Side-chain edits to a minibinder against an XRE family regulator

The site on this target, an XRE family transcriptional regulator from Solirubrobacterales, is a stretch of β-strands and loops where aromatic and aliphatic side chains lie among charged groups and exposed backbone. A helical binder has to cover the nonpolar surface without burying polar atoms that lack a partner. All structures and outcomes described here are computed, and none has been tested at the bench.

Target sequence, which may be one domain of the protein: MPNDIVKVVGDNLRRLRAQKGQSLSELARSSGVAKATLSALEGGRGNPTLETMSAIAAALQLPMGDLITAADPAPVQVVRSDEGTDIPGTANDLRLIARFTPGGTVEVYEASWPRRSTRNAGGHGPGTREHVFVTRGGLKVGPLGREVGLAGGDYATFAADEPHLYEARANTRALLLMQWAPGLPQAAAPAAGATAPGT

Starting binder, 83 residues: SRRERLRRLEEEHPEEFKEFRELMRELEERVKEKVDNEDDEEDRRNLRAFVGFVATVALELALNGSPEMMLDFVKFAIKYVKR

The two are predicted to dock like this:
Amino acid sequence: MPNDIVKVVGDNLRRLRAQKGQSLSELARSSGVAKATLSALEGGRGNPTLETMSAIAAALQLPMGDLITAADPAPVQVVRSDEGTDIPGTANDLRLIARFTPGGTVEVYEASWPRRSTRNAGGHGPGTREHVFVTRGGLKVGPLGREVGLAGGDYATFAADEPHLYEARANTRALLLMQWAPGLPQAAAPAAGATAPGT
Amino acid sequence: SRRERLRRLEEEHPEEFKEFRELMRELEERVKEKVDNEDDEEDRRNLRAFVGFVATVALELALNGSPEMMLDFVKFAIKYVKR
């Protein structure tokens, strides 16, 4: 049976790309995602991974929640522990559990890393800030060259518009908050099409 | 300066900061209840740390977003602990 997230992503991608006035070819160039992959996703097919969704969201200069949340959500949503939008990744999984304000200017994710995993992430949009609270395990996190180690109960925040990493030596769970600059999806075309954004 | 920025923001939005303090008190009470019923010492410690995390992030959201974001985040945190 089709995954609900695949249909939601396909509908959103088509709508948001059209709003930006971009062709599939233009989005492929700016996101670094193959045109065939984008076409499949818009058709409600494929496997929307964290890496792919992050790259598309960065290219469109929108919060990732705009891609993975139904276009007409209730004004306030409660996500139970067995619900939410799962986004599998190569090194870690994310689960969107809350969005504040229309357009998702703050998004809250439950994140999990299996032990001995590393995820390198490119910068998100300009002015993006990330907040990390480790709920179990341990996580090395932060901008490249300025990473910090967090144990359970520890919190860090950093500018997420530059390259950063996550490294778990043990099975690790955290809350991640993505704070996007309020009210401003960037309308300008992306200047650097070869960016490989993560998370 | 961060202290000054928060002070000015509170002066401009006194009702929101009053509500923030009330919501934080509610969060503390719910966390205390959950700590009292938690057997694992590490989980108890992490639950206590959660209150500080929420306060810190909420104030950052007020400064870099809006007092409404501050309130919405604390409301989320209260619901999150309840589950």
């Amino acid at each position: 049976m089709p995954n609900d997230i695949v249909k939601v992503v396909g509908d959103n991608l088509r709508r948001l790309r059209a709003q930006k006035g971009q062709s599939l070819s233009e989005l492929a160039r700016s996101s670094g995602v193959a045109k065939a992959t984008l076409s499949a996703l818009e058709g409600g097919r494929g496997n929307p991974t964290l890496e792919t969704m992050s790259a598309i969201a960065a290219a469109l200069q929108l919060p990732m929640g705009d891609l993975i949340t139904a276009a007409d959500p209730a004004p306030v949503q409660v996500v139970r522990s067995d619900e939410g939008t799962d986004i599998p990744g190569t090194a870690n999984d994310l689960r969107l559990i809350a969005r504040f304000t229309p357009g998702g200017t703050v998004e809250v994710y439950e994140a999990s890393w299996p032990r001995r995993s590393t995820r390198n992430a490119g910068g998100h949009g300009p002015g993006t800030r990330e907040h990390v609270f480790v709920t179990r395990g341990g996580l090395k996190v932060g901008p490249l060259g300025r990473e910090v180690g967090l144990a359970g109960g520890d919190y860090a925040t950093f500018a997420a518009d530059e390259p950063h990493l996550y490294e778990a030596r043990a099975n690790t769970r955290a809350l991640l908050l993505m704070q996007w600059a309020p009210g401003l999806p960037q309308a300008a075309a992306p200047a650097a099409g070869a960016t490989a954004p993560g998370t | 300066s961060r202290r000054e920025r928060l002070r000015r923001l509170e002066e401009e939005h006194p009702e929101e900061f009053k509500e923030f303090r009330e919501l934080m008190r509610e969060l503390e009470e719910r966390v205390k209840e959950k700590v009292d019923n938690e057997d694992d010492e590490e989980d108890r410690r992490n639950l206590r740390a959660f209150v500080g995390f929420v306060a810190t992030v909420a104030l950052e959201l007020a400064l870099n977003g809006s007092p409404e974001m501050m309130l919405d985040f604390v409301k989320f945190a209260i619901k999150y602990v309840k589950r």

The binder faces the site with helices 3 and 4. Each round edits the best design so far, called the parent, and is compared with it. Edits always refer to the binder, and target residues are marked as such.

Round 1 makes E15A/M69A, and predicted binding is essentially unchanged. Position 15, in helix 2, has no consistent contact with the target as either residue. M69, in helix 4, rests against target T101, whereas alanine only grazes target P102. The methionine contact therefore appears dispensable. The starting design remains the parent.

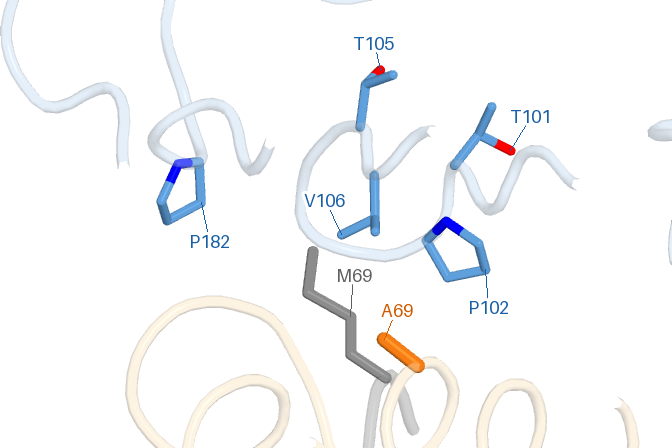
M69A near target T101 and P102, with the old side chain in gray, the new one in orange and target residues in blue. In every panel, a dashed line is a polar contact in that particular model; the description keeps to bonds found in a majority of the models.

Round 2, F73I/Y80M, gives a large predicted loss, and the variant cannot be placed reliably on the target. In the parent's helix 4, F73 lies against target F100 and L177, while Y80 covers target I97 and L175 and hydrogen-bonds to target E110. Both replacements are hydrophobic, but neither has a flat ring, and methionine lacks the hydroxyl. Either edit could be responsible.

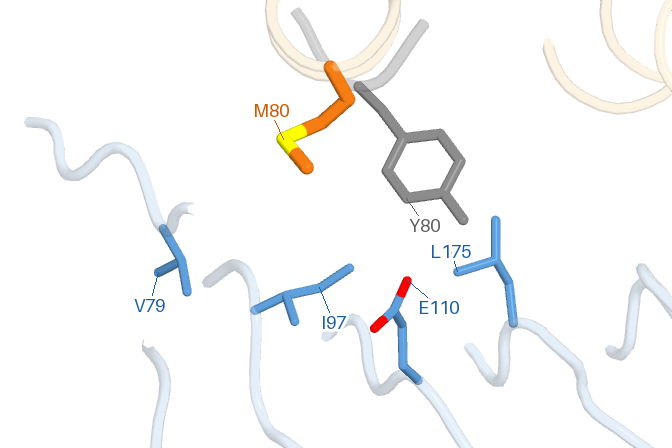
Y80M laid onto the parent's pose, with target I97, E110 and L175.

In round 3, F53V/K79Y is predicted to destabilize the complex. F53, in helix 3, spans target F133, Y155 and L177; the shorter valine keeps the aromatic partners but no longer reaches the leucine. K79, in helix 4, only brushes target V78, whereas tyrosine lies against target V78 and V79 and hydrogen-bonds to the latter's backbone. Elsewhere, A49 loses target F133, E60 gains target H131, and M69 moves from target T101 to G104. The added contacts may fail to offset a less well filled center.

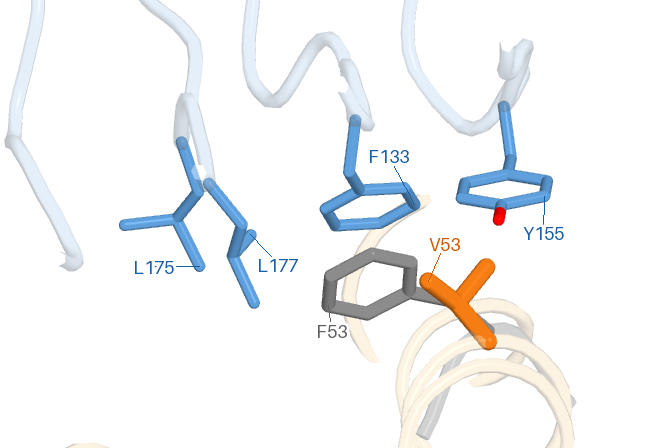
F53V with target F133, Y155, L175 and L177.

Round 4 introduces D72V/Y80S. Predicted binding is much weaker, with no dependable placement. D72, in helix 4, sits against target F100 in the parent. Serine retains a hydroxyl at position 80, but is probably too short to reach target E110 or cover the adjacent nonpolar patch. The share due to valine is unknown.

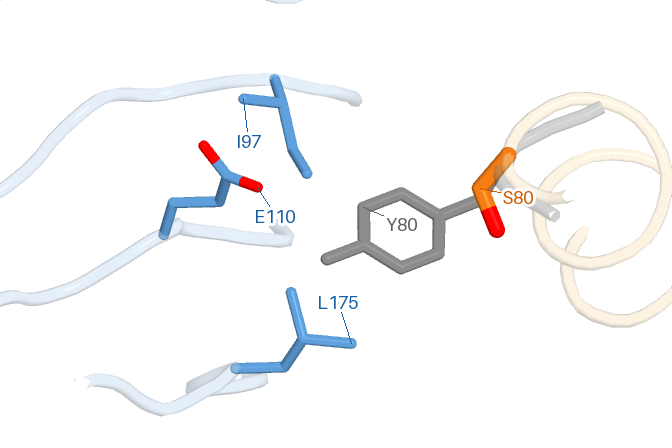
Y80S superimposed on the parent's pose, with target I97, E110 and L175.

F76L/Y80R, in round 5, is predicted to destabilize the complex severely, leaving the binder's position uncertain. F76, in helix 4, normally fits against target I97, A98 and V108, and leucine offers less surface. Arginine could in principle pair with target E110, but would bring a charge to the patch that tyrosine covers. The two effects cannot be separated.

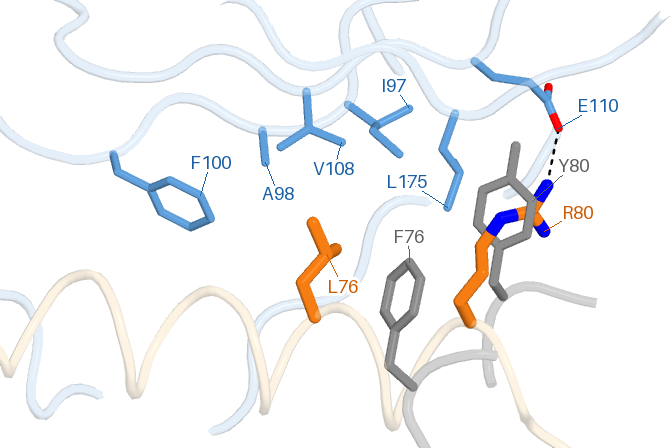
Y80R and F76L with target I97, A98, V108, E110 and L175.

Round 6 tests R45L/F53Y, and the result is a large predicted loss with no reliable binding geometry. R45, in helix 3, has only a glancing contact with target G152. The more likely cause is the hydroxyl added at position 53, which may find neither room nor a partner among target F133, Y155 and L177.

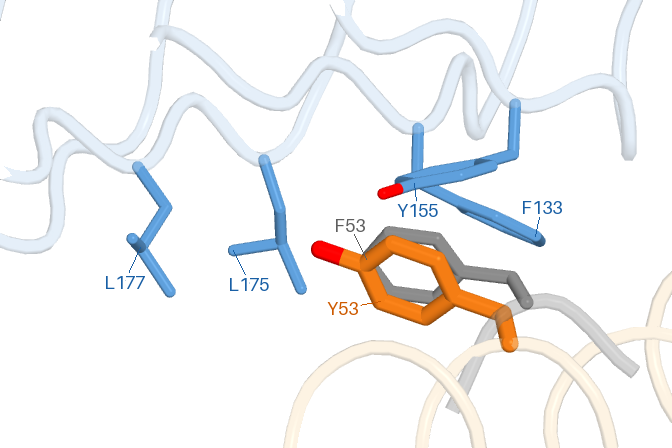
F53Y with target F133, Y155, L175 and L177.

With F50I/G65S in round 7, predicted binding is far weaker and the arrangement of the complex is unresolved. F50, in helix 3, meets target F133 ring to ring, which isoleucine cannot do. G65 lies in the loop between helices 3 and 4, just touching target P182. Glycine permits unusual backbone angles, so serine might also disturb the turn.

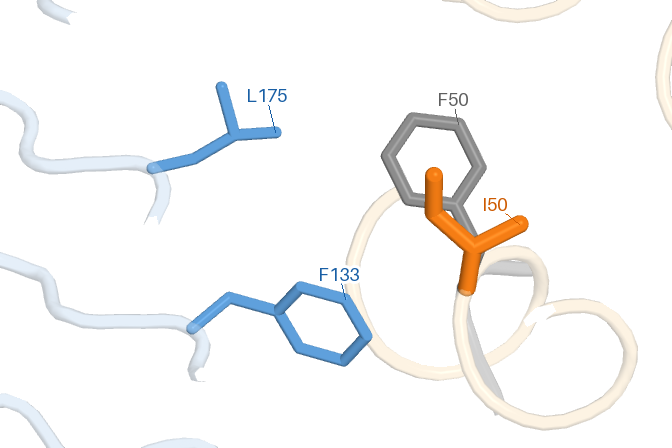
F50I with target F133 and L175.

Round 8, S66M/M69N/K79A, yields a predicted gain. S66, in the same loop, has no lasting contact, whereas methionine extends to target G104, Q179 and P182. N69 exchanges the methionine's contact with target T101 for a hydrogen bond to the backbone of target P102, and A79 settles against target V78. A flexible nonpolar chain and a short amide plausibly suit this loop-rich edge, although no edit is isolated. All three are carried forward in the new parent.

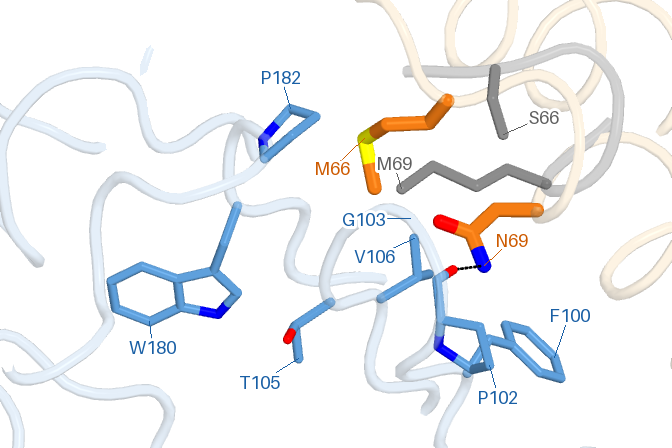
M69N and S66M with target F100, P102, V106 and P182.

Round 9 makes N46Y/F76K, which is predicted to weaken binding greatly and leaves no credible placement. N46, in helix 3, fits against target G152 and G153 and hydrogen-bonds to the backbone of G153, a close approach that a bulky ring may not allow. Lysine at position 76 would put a charge where phenylalanine contacts target I97, A98, F100 and V108. Either change could account for the result.

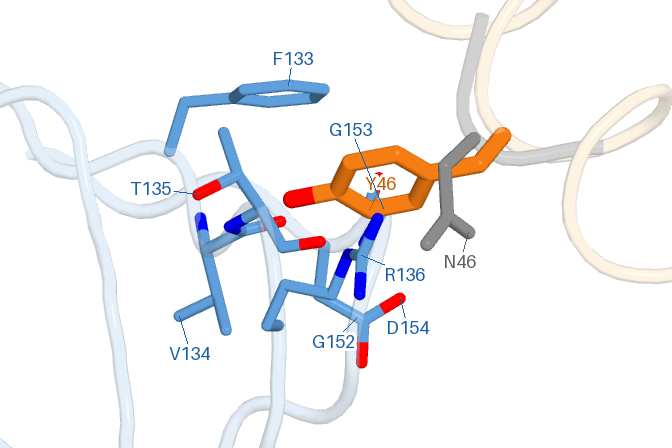
N46Y laid onto the parent's pose, with target T135, G152 and G153.

In round 10, D43Q/F53Y brings a large predicted loss, and the binder shifts on the target. D43, in helix 3, forms a salt bridge with target R136 in the starting design but has no persistent contact in this parent; glutamine merely skims target T135 and R136. Y53 keeps the phenylalanine's partners, target F133 and Y155, so the contacts alone do not explain the outcome. Its recurrence with a different companion edit nevertheless points toward the tyrosine.

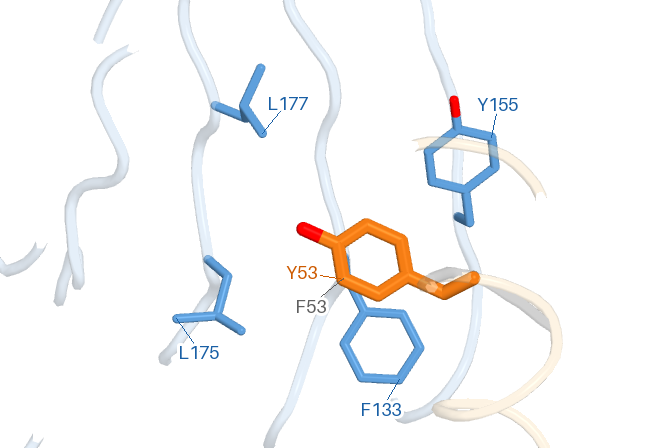
F53Y with target F133 and Y155, alongside L175 and L177.

Round 11 combines F53V/N64Q/R83Y, and the complex is predicted to be much less stable. V53 still touches target F133 and Y155. At the end of helix 3, Q64 turns a marginal contact into a hydrogen bond with target Q179, and N46 gains one to the backbone of target T135. The terminal R83, however, trades its salt bridge with target E110 and its contact with target S81 for a tyrosine against target V78. A49, M66 and N69 also lose contacts, with target F133, G104 and P102 respectively. These losses seem to outweigh both the new bonds and the removal of a positive charge near target R95.

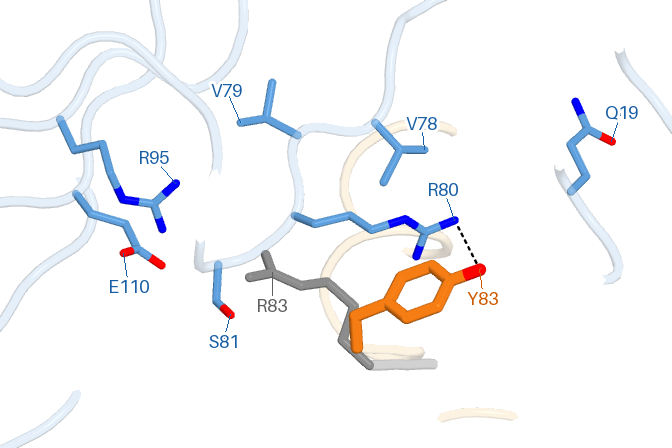
R83Y with target V78, S81, R95 and E110.

For round 12 the edits are E16F/N64A, and predicted binding is stronger. Position 16, in helix 2, makes no regular target contact before or after, and A64 grazes target Q179 and P182 much as asparagine does. N69 even loses its hydrogen bond to target P102. The contacts do not account for the gain, which might arise within the binder, since alanine favors helices. This variant becomes the parent.

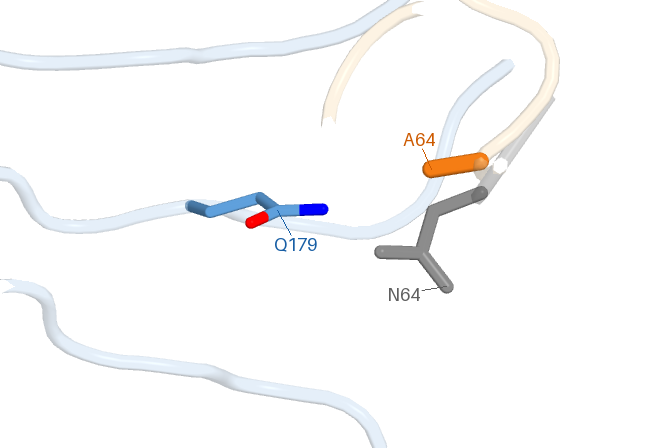
N64A beside target Q179.

Round 13, F50W/Y80R/R83K, is predicted to destabilize the complex sharply, and no trustworthy placement emerges. Tryptophan may be too large for the position of F50 against target F133. Lysine preserves the charge of R83, but the loss of Y80 again removes the ring and hydroxyl that meet target I97, L175 and E110. Blame cannot be assigned to one edit.

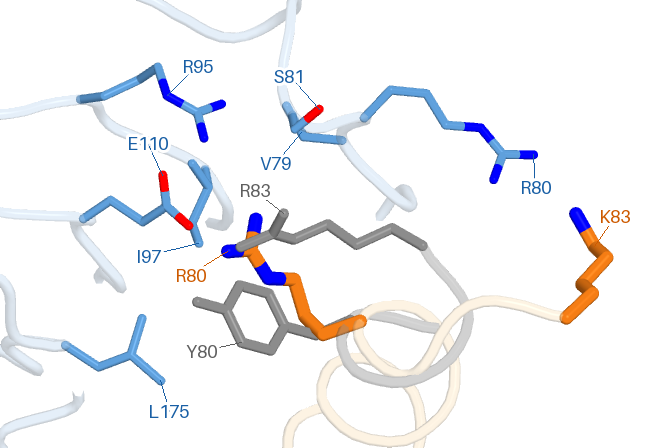
Y80R and R83K superimposed on the parent's pose, with target S81, I97, E110 and L175.

P67L/D72N, in round 14, is predicted to stabilize the complex. Position 67, at the start of helix 4, stays clear of the target as either residue. D72 touches target V76 and F100, while asparagine keeps only F100. Elsewhere, F50 reaches target L175, and N46 and N69 gain hydrogen bonds to the backbone of target T135 and G104, respectively. Removing a charge beside an aromatic ring, or a proline from the helix, may let the binder seat more closely. Both edits pass to the new parent.

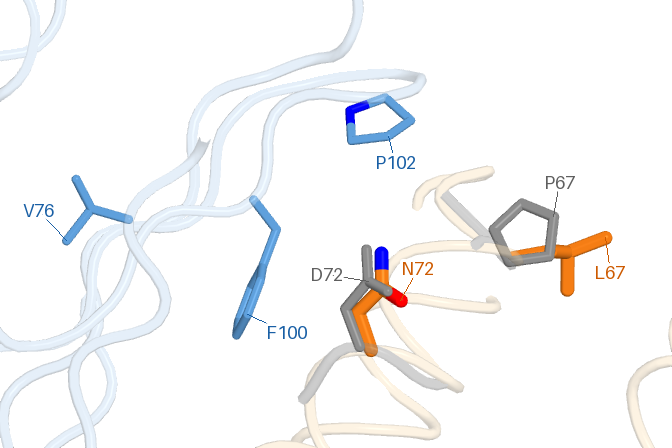
D72N and P67L with target V76, F100 and P102.

Round 15 applies F50L/N69W. The predicted loss is large, and the binder has no well-defined position. In this parent, F50 contacts target F133 and L175, while N69 nestles against target F100 and V106 and hydrogen-bonds to the backbone of target P102 and G104. Leucine removes a ring, and tryptophan may be too bulky for a position where alanine, methionine and asparagine are all tolerated.

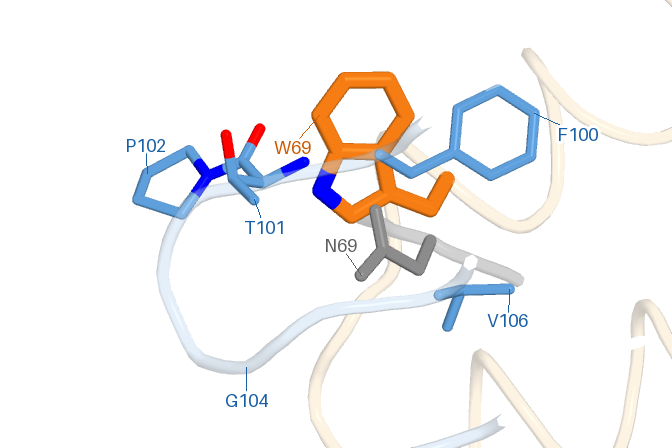
N69W with target F100, P102, G104 and V106.

In round 16, F53Q/L61P makes predicted binding much weaker, again without a convincing placement. Glutamine would bring a polar amide to target F133, Y155 and L177. Proline would give up the contacts of L61 with target V106 and Q179 and could distort helix 3. Both are plausible causes.

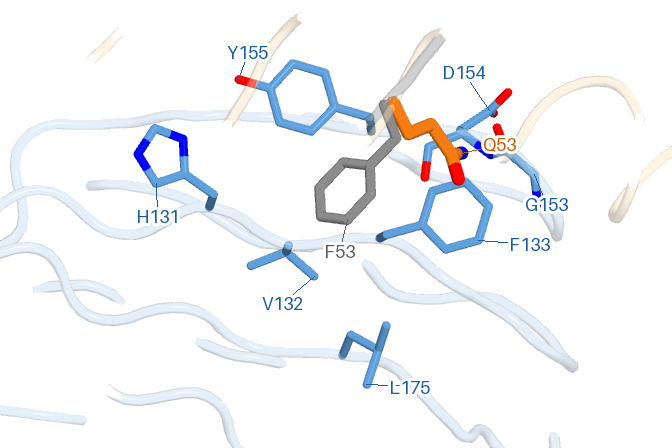
F53Q laid onto the parent's pose, with target H131, F133 and Y155.

The best design is that of round 14, carrying E16F/N64A/S66M/P67L/M69N/D72N/K79A. Its interface is modelled with confidence, and its predicted binding is much stronger than that of the starting design.

Final sequence: SRRERLRRLEEEHPEFFKEFRELMRELEERVKEKVDNEDDEEDRRNLRAFVGFVATVALELALAGMLENMLNFVKFAIAYVKR

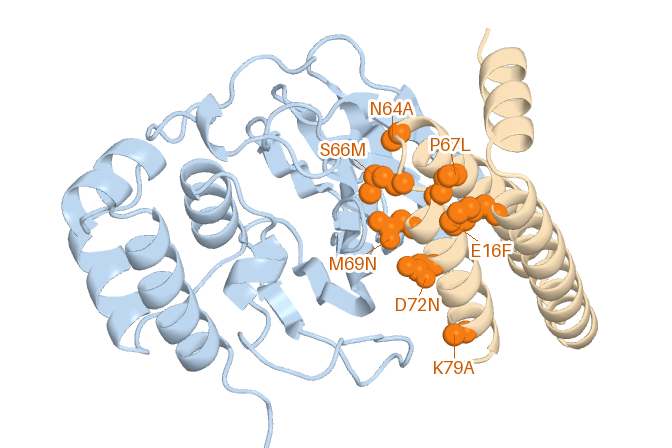
The final complex, with the target in pale blue, the binder in pale orange and side chains that differ from the start as orange spheres.

For this target, the predictions favor an aromatic core on the binder: F50 and F53 against target F133, with F53 also meeting Y155 and L177; F73 and F76 around target F100; and Y80 over target I97 and L175, with its hydroxyl on E110. Every variant that replaces one of these rings fares worse, although each also carries other edits. A49, T56, V57 and L61 extend the packing along helix 3.

At the edges, the predictions favor short amides at positions 46 and 69 for exposed target backbone, a neutral amide at 72, methionine at 66 toward target G104 and P182, alanine at 64 and 79, and arginine at 83 for target E110. They argue against shrinking or enlarging the core rings, placing charge or extra polar groups on the nonpolar surface, and crowding the backbone contacts with bulky side chains.